User: What is the starting design, and how does it sit on its target, a DUF11 domain-containing protein from Streptosporangiaceae?

Target: MSHFATRLTAAAAAVVLGGALLAQSPAAAAATAPAVVAPAAATAAPQFKAVVYYQKHIRRGGYTTYKIKVTNKGYEGQAYALLAGSFPAGTRKIKVISKPRSITCGVEDRAFGCWIASLDNGDTTTMTVRAWLSPSKRGTYTAQFGVSYADSPDADVDELIDEMRFTKFKSKVV

Starting minibinder: MSKEFIEFLKKKLGEEGYKEFMKELRELRRKGKSKDNKKAILKYLLILIKFKALFEEEKKKKQ

Structure prediction before any mutation:
């Protein structure tokens, strides 16, 4: 309920930024970790940053690790984040292998999610997710991550998910 | 799900609310499995995570 009023202000700005700011520009693609740029709200995008560090090559039958950093760069109010990821067919197992105690995470099938209960101005939250590949997986391994921000602990999860935009992170299975 | 978490949900939602909640969750999980529906699996997972976070916060207050 209180979430709707805040989301209205943020959502209007996010629509402009979300579609145009795929962090996989040519310059960002040269780096190993393009930014995740799909916050639900335009106000959240300039004041928040999500970056994924990932491996460009994965051994056949091996595993890969994603380090995800979410930073509040200047938002003064209460901030929360809903982080989600999905992994392609050929993924055998997913685990959140490292996170602060304040973050609640879970895994189901080929997806994970985390709720960041507090993201104060200036805070950076880091978590690490590992995915294991089926021995038969070949070609391109494409993980997808998205993040939505909220200003209330009572945020409507359906709205946060519906507004979430996913950025693709491609690795080659070698 | 732990018994403590189930009791938390029943307190939070009421018995009828809990039944509706579990029915919705079962349907989302079923949809996600039957068609590799990423959105349904994510909804299922993220709803559970949000309530689990609320449960963990309430446990801390009770100490």
């Amino acid at each position: 309920m209180s979430h709707f009023a805040t989301r209205l202000t943020a959502a209007a700005a996010a629509v402009v930024l979300g579609g145009a700011l795929l962090a996989q520009s040519p310059a960002a693609a040269a780096a190993t970790a393009p930014a995740v740029v799909a916050p639900a709200a335009a106000t959240a995008a300039p004041q928040f940053k999500a970056v994924v560090y990932y491996q460009k090559h994965i051994r056949r039958g091996g595993y890969t690790t994603y380090k995800i950093k979410v930073t509040n760069k200047g938002y003064e109010g209460q901030a929360y984040a809903l982080l989600a990821g999905s992994f392609p067919a050929g993924t055998r197992k997913i685990k959140v292998i490292s996170k602060p105690r304040s973050i609640t995470c879970g895994v189901e099938d080929r997806a994970f999610g985390c709720w960041i209960a507090s993201l104060d101005n200036g805070d950076t939250t880091t978590m690490t997710v590992r995915a294991w590949l089926s021995p038969s997986k070949r070609g391109t391994y494409t993980a997808q991550f998205g993040v939505s921000y909220a200003d209330s602990p009572d945020a409507d999860v359906d709205e946060l998910i519906d507004e979430m935009r996913f950025t693709k992170f491609k690795s080659k299975v070698v | 799900m732990s018994k403590e978490f189930i009791e938390f949900l029943k307190k939070k939602l009421g018995e009828e609310g809990y039944k509706e909640f579990m029915k919705e969750l079962r349907e989302l999980r079923r949809k996600g499995k039957s068609k590799d529906n990423k959105k349904a699996i994510l909804k299922y997972l993220l709803i559970l995570i949000k309530f689990k976070a609320l449960f963990e916060e309430e446990k801390k207050k009770k100490q």

Model: All structures and binding changes here are computed, not measured. The binder has 63 residues, so every higher residue number belongs to the target.

The binder's third helix lies across the target's strands. Leu45 covers the stretch from Gly106 to Phe112, Leu46 reaches Leu82 and Ile161, and Ile49 and Lys50 meet Trp115. From the second helix, Arg29 forms a salt bridge with Glu108. This design is the first incumbent, the one each trial builds on until another beats it.

User: Do R29Y, I49V and K50R reduce predicted affinity?

Model: No, they leave it about the same, and the incumbent stays. Tyr29 replaces the salt bridge to Glu108 with a hydrogen bond and packing. Val49 loses Thr104 through Gly106 but keeps Trp115, while Arg50 bonds to the backbone of Pro153 but no longer Ala155.

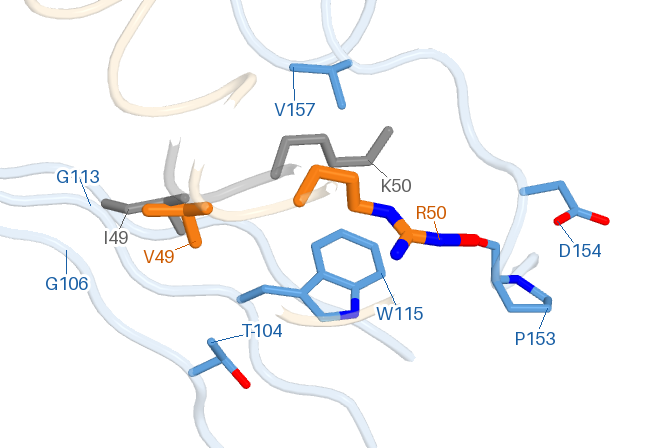
I49V and K50R near target Trp115 and Pro153, with the old binder laid onto the new pose: old side chains gray, new orange, target residues blue. In every panel, a dashed line is a polar contact in that particular model; the text follows the consensus of the predictions, so the two can differ.

User: Is L46I predicted to strengthen or weaken binding?

Model: It is predicted to weaken it. Ile46 trades Ala84 and Ile161 for Val157, the pose shifts, and binder Ile49 and Ala53 lose Trp115. Branching nearer the backbone probably fits this spot poorly.

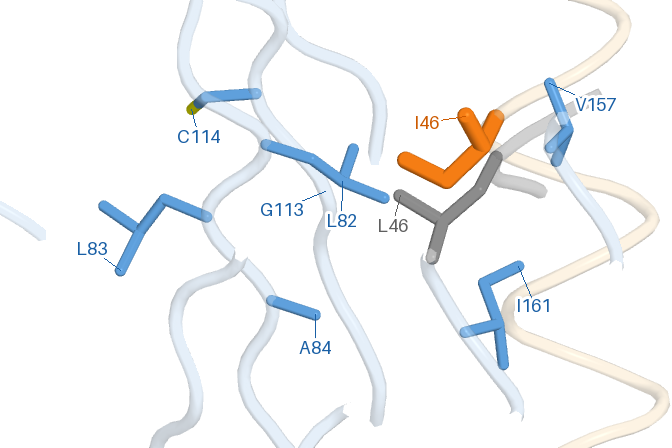
L46I near target Leu82, Ala84, Val157 and Ile161.

User: Can L42M, L45G and K52A be regarded as beneficial?

Model: No, they are predicted to be highly detrimental, leaving no reliable pose. The original residues touch Phe166, Phe112 and Thr104, respectively. Glycine removes a side chain and destabilizes helices, making it a plausible but unisolated cause.

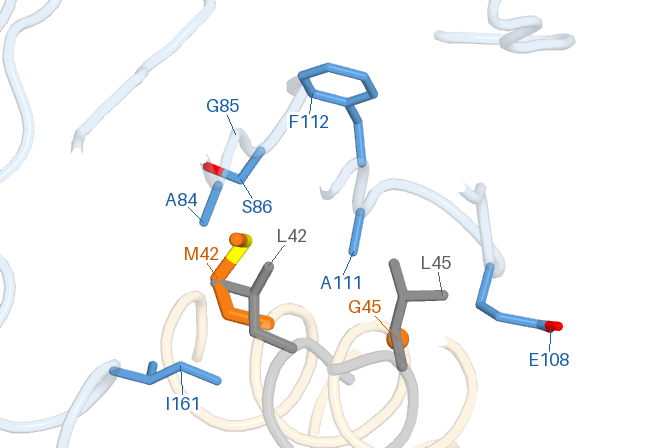
L42M and L45G near target Ala111 and Phe112.

User: Do L42I, Y44R and A53S give the target a stronger partner than the incumbent?

Model: No, a roughly equivalent one by prediction, so they are not kept. Arg44 turns packing against Glu108 into a salt bridge, while Ile42 loses Ala111 and Ser53 loses Thr104. Gains and losses may cancel.

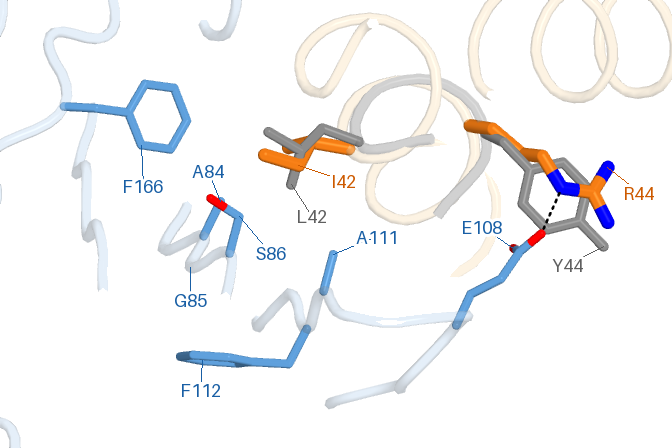
L42I and Y44R near target Glu108, Ala111 and Phe166.

User: Do K43R, I49V and K52P lower affinity?

Model: Yes, computed affinity falls. Position 43 exchanges Ile161 for a salt bridge with Asp158, Val49 loses Gly106, and Pro52 gives up Thr104. Proline may distort the helix, though this trial cannot separate the mutations.

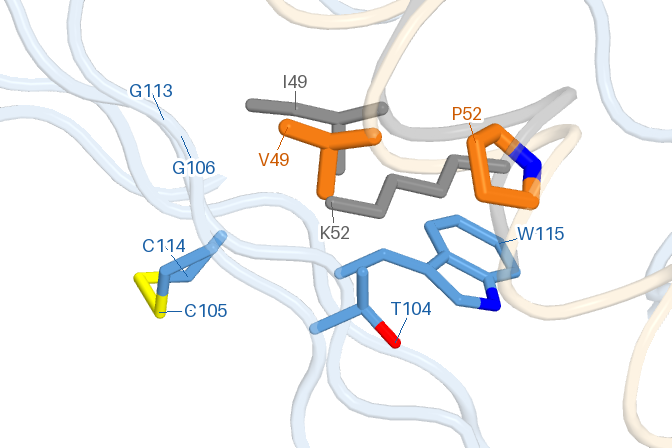
I49V and K52P near target Thr104 and Trp115.

User: Does L45F strengthen or weaken binding?

Model: It is predicted to weaken it greatly, and the binder has no dependable placement. Leu45 lies against the strands at Gly106 and Ala111, where an aromatic ring is probably too bulky.

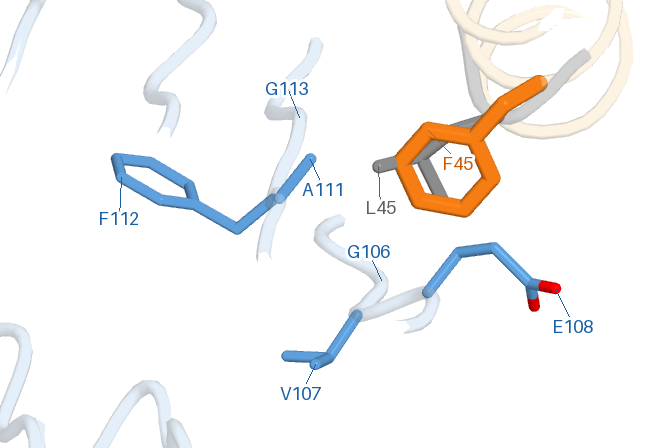
L45F near target Gly106, Ala111 and Phe112.

User: Do D36Q, Y44H and K50M benefit engagement?

Model: No, modelled engagement suffers badly and the pose becomes uncertain. Loop residue Asp36 has no steady contact to lose, whereas Tyr44 rests against Glu108. Methionine cannot make Lys50's hydrogen bonds to the Pro153 and Ala155 backbone, which may contribute.

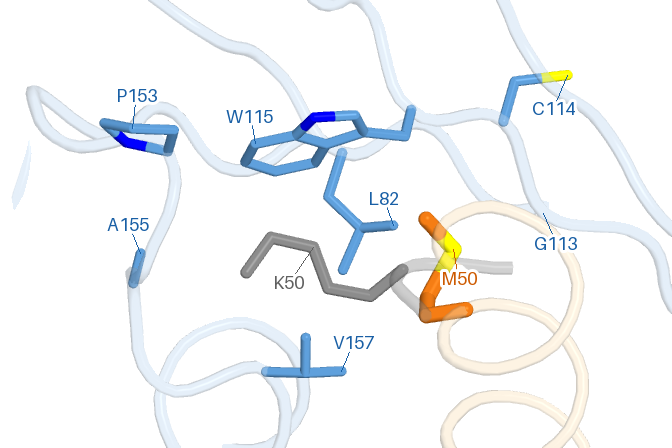
K50M near target Trp115, Pro153 and Ala155.

User: Does R29A make a stronger partner?

Model: No, a far weaker one is predicted, without a convincing pose. Alanine cannot bridge to Glu108, so this lone mutation suggests that reaching that residue helps anchor the binder.

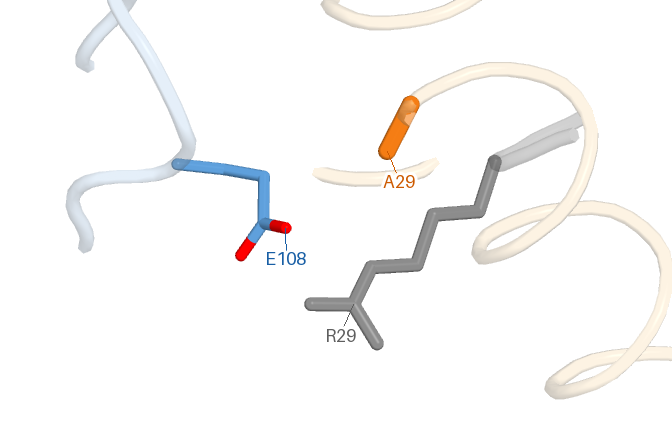
R29A near target Glu108.

User: Do R29H, K43S and I49Y reduce affinity?

Model: Yes, predicted affinity drops sharply, and no clear pose emerges. The shorter His29 and Ser43 may miss Glu108 and Ile161, while Tyr49 may crowd the strands around Trp115. Any of these could be responsible.

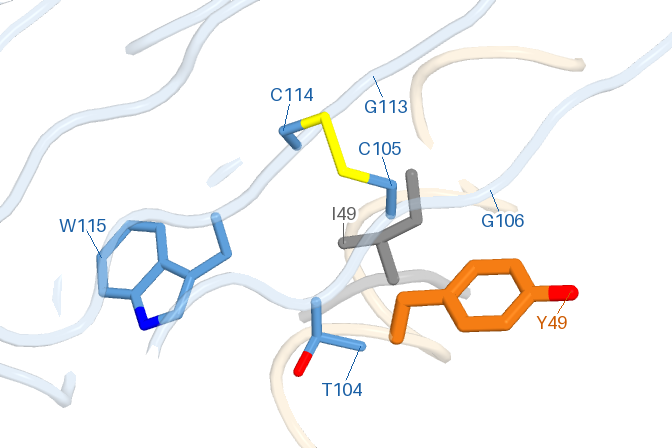
I49Y near target Thr104, Gly113 and Trp115.

User: Are R29Y, L45I and K50R expected to strengthen or weaken binding?

Model: They are expected to weaken it greatly, with no trustworthy pose. R29Y and K50R are tolerated alongside I49V in the first trial, so suspicion falls on how Ile45 meets the strands, at least in this combination.

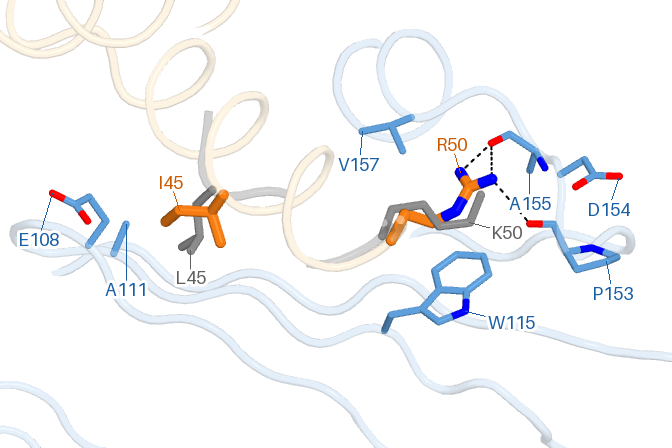
L45I and K50R near target Glu108, Ala111 and Trp115.

User: Can K52R be considered beneficial?

Model: No, it is predicted to be detrimental. Lysine and arginine both touch Thr104, so the contacts do not explain the loss.

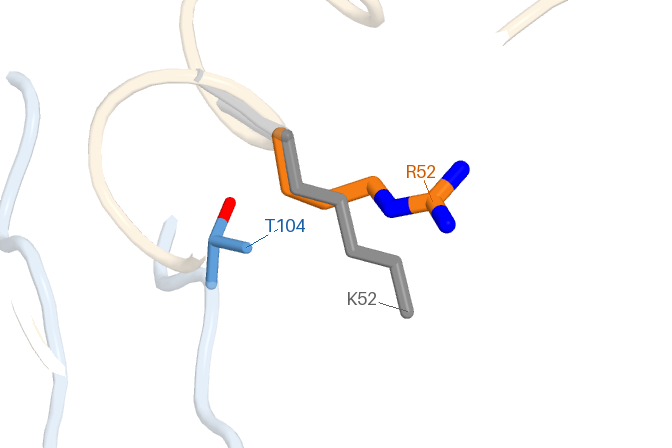
K52R near target Thr104.

User: Does I47Y give the target a stronger partner?

Model: No, a comparable one is predicted, and the incumbent stays. Tyr47 retains Val157 and adds packing and a hydrogen bond to Asp158. That bond may merely replace one with water.

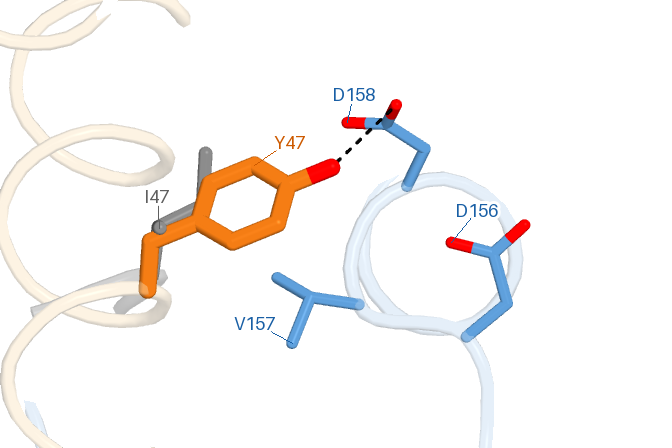
I47Y near target Val157 and Asp158.

User: Do D36N, I41M and L45I lower affinity?

Model: Yes, computed affinity falls steeply. In the incumbent, Ile41 and Leu45 both touch Glu108 and Asp36 has no steady partner. The variant cannot be placed reliably, so there are no new contacts to explain the result.

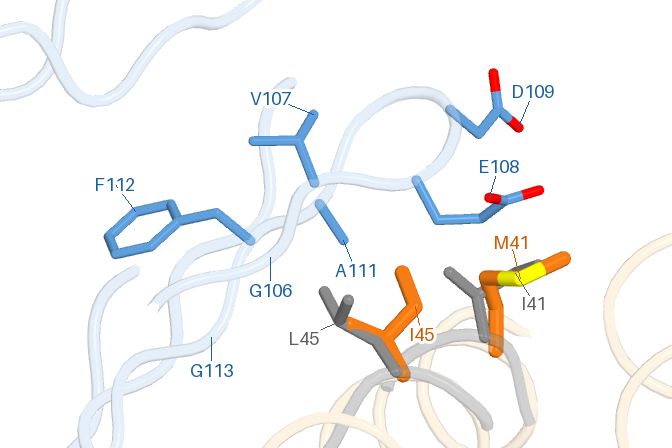
L45I and I41M near target Glu108, Asp109 and Phe112.

User: Do I41M, L45I and I47K strengthen or weaken binding?

Model: They are predicted to strengthen it greatly, and this becomes the incumbent. Met41 keeps Glu108, Ile45 trades Val107 for Gly113, and Lys47 keeps Val157 while adding a salt bridge to Asp158. Elsewhere, binder Lys38 gains Ser86, Phe166 and a hydrogen bond to Gln144, while Ile49 loses Gly106.

The previous trial shares I41M and L45I, so the difference lies in adding Lys47, retaining Asp36, or both. Lysine plausibly suits this target helix by offering a hydrocarbon stem to valine and a positive tip to aspartate.

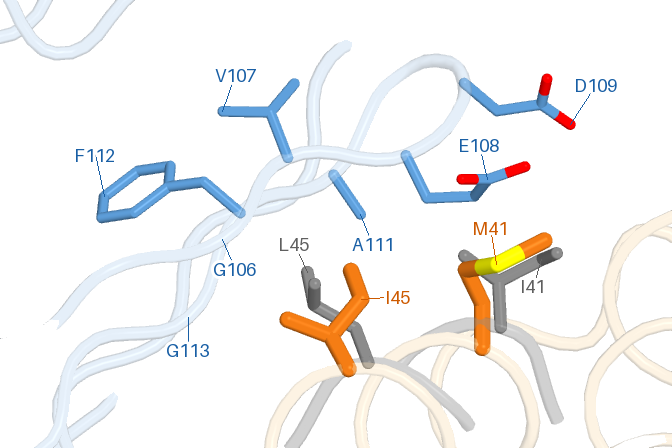
L45I and I41M near target Val107, Glu108 and Gly113.

User: Are L42Q, I45E and L46T beneficial?

Model: No, they are predicted to be severely detrimental, with no settled pose. All put polar groups into hydrophobic contacts, including those with Phe166, Phe112 and Leu82. Glu45 may also repel the target's Glu108.

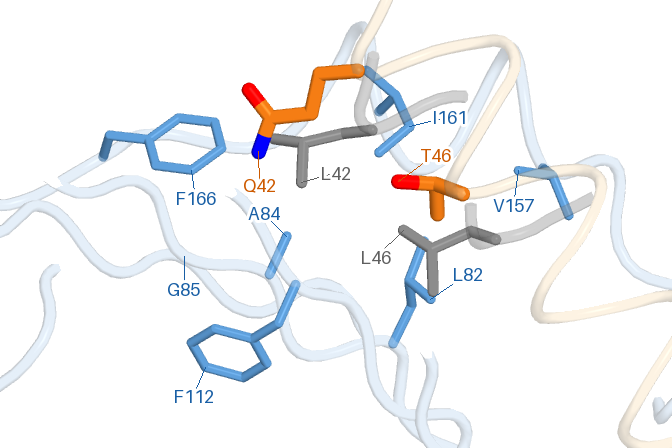
L46T and L42Q near target Leu82, Ile161 and Phe166.

User: Does L46I make this incumbent a stronger partner?

Model: No, a far weaker one is predicted. The binder adopts a different pose, with position 46 leaving Leu82 and Ile161 for much of the patch Ile45 normally covers. Both backgrounds thus favor leucine's shape.

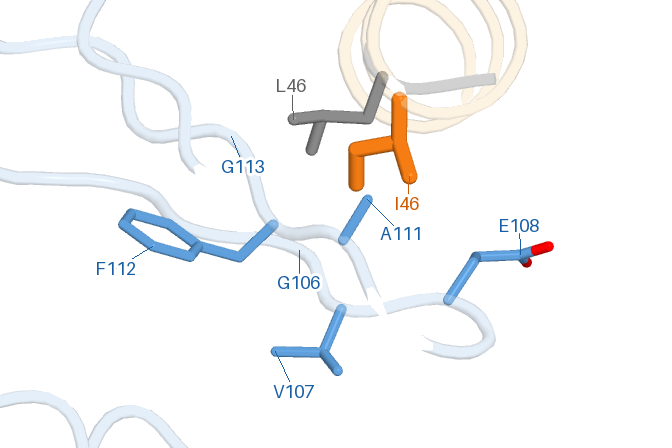
L46I near target Gly106, Glu108 and Phe112, with the old binder laid onto the new pose.

User: Does I49V reduce affinity?

Model: No, it raises predicted affinity and joins the incumbent. Val49 keeps Thr104, Cys105, Cys114 and Trp115 but loses Gly113, and binder Lys60 approaches the like-charged Arg101. Neither change explains the gain, though a smaller side chain may sit more comfortably against the strands.

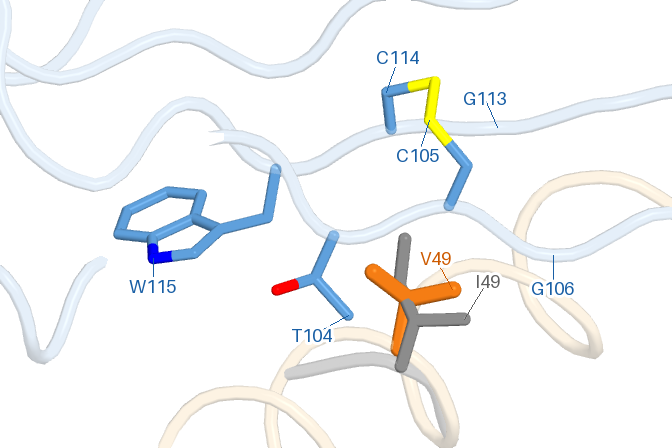
I49V near target Thr104, Gly113 and Trp115.

User: Do R29Y, L48I and K50R strengthen or weaken binding?

Model: Neither; predicted binding stays about the same, so they are dropped. Tyr29 again replaces the Glu108 salt bridge with a hydrogen bond and packing. Arg50 preserves the backbone bonds and trades Val157 for Asp154. Position 48 makes no lasting contact either way.

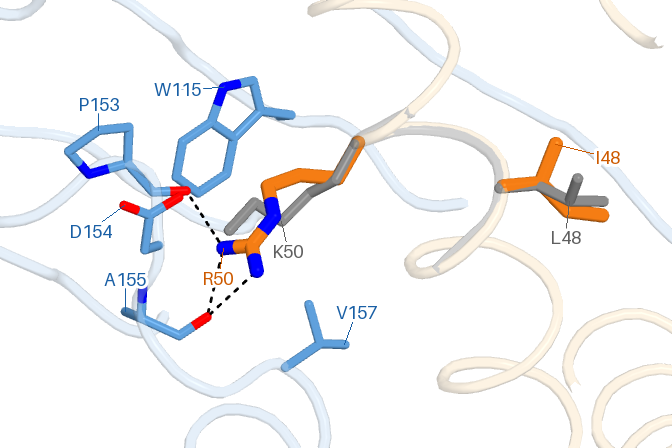
K50R and L48I with target Trp115, Pro153 and Asp154.

User: Can R29K, K33N and K43Y be regarded as beneficial?

Model: No, they are predicted to be strongly detrimental. Lys29 still bridges to Glu108, but Asn33 and Tyr43 give up salt bridges with Asp109 and Asp162, hydrogen bonding instead to Arg110 and Asp162. Binder Lys38 also loses Ser86 and Gln144, although Val49 and Ala53 gain packing. Removing positive charge beside an acidic surface is a likely cause.

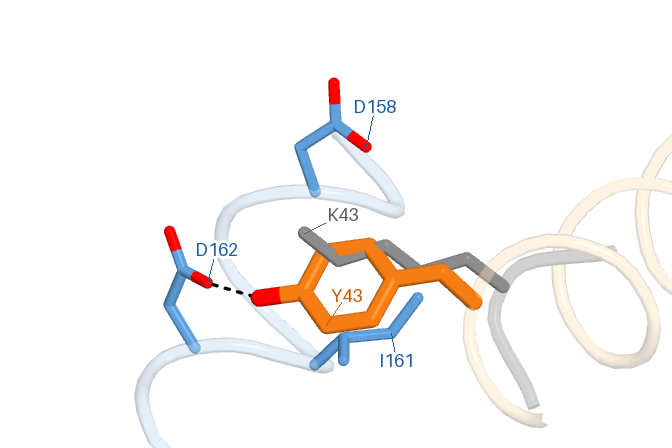
K43Y near target Asp158, Ile161 and Asp162.

User: Which design is best overall?

Model: The incumbent carrying I41M, L45I, I47K and I49V, which is predicted to bind far better than the start and has a confidently modelled interface.

Final design: MSKEFIEFLKKKLGEEGYKEFMKELRELRRKGKSKDNKKAMLKYILKLVKFKALFEEEKKKKQ

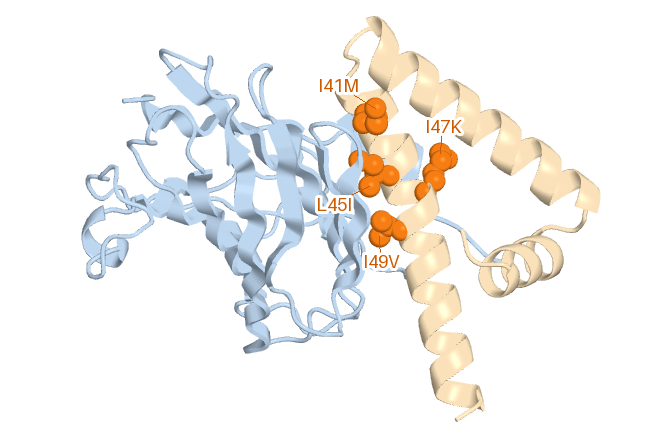
The final complex, with the target pale blue, the binder pale orange and side chains that differ from the start as orange spheres.

User: What does this target want from a binder?

Model: The predictions favor a helix presenting closely fitted aliphatic side chains to the target's strands: Leu42, Ile45, Leu46 and Val49. Single mutations support leucine over isoleucine at 46 and valine over isoleucine at 49. Ile45 depends on context, since it also appears in heavy losses.

Around that core, they favor positive side chains facing the target's acids: Arg29 to Glu108, Lys33 to Asp109, Lys43 to Asp162 and Lys47 to Asp158. Position 50 suits a long hydrogen bond donor that reaches the backbone around Pro153. Tyr29 and Arg50 can be tolerated, without evident gain.

They argue against alanine at 29, phenylalanine at 45, isoleucine at 46 and arginine at 52. On the less certain evidence of combined mutations, they also discourage polar residues in the core, glycine or proline in the binding helix, and replacing Asp36, which pairs with the target's Arg110 in the final design.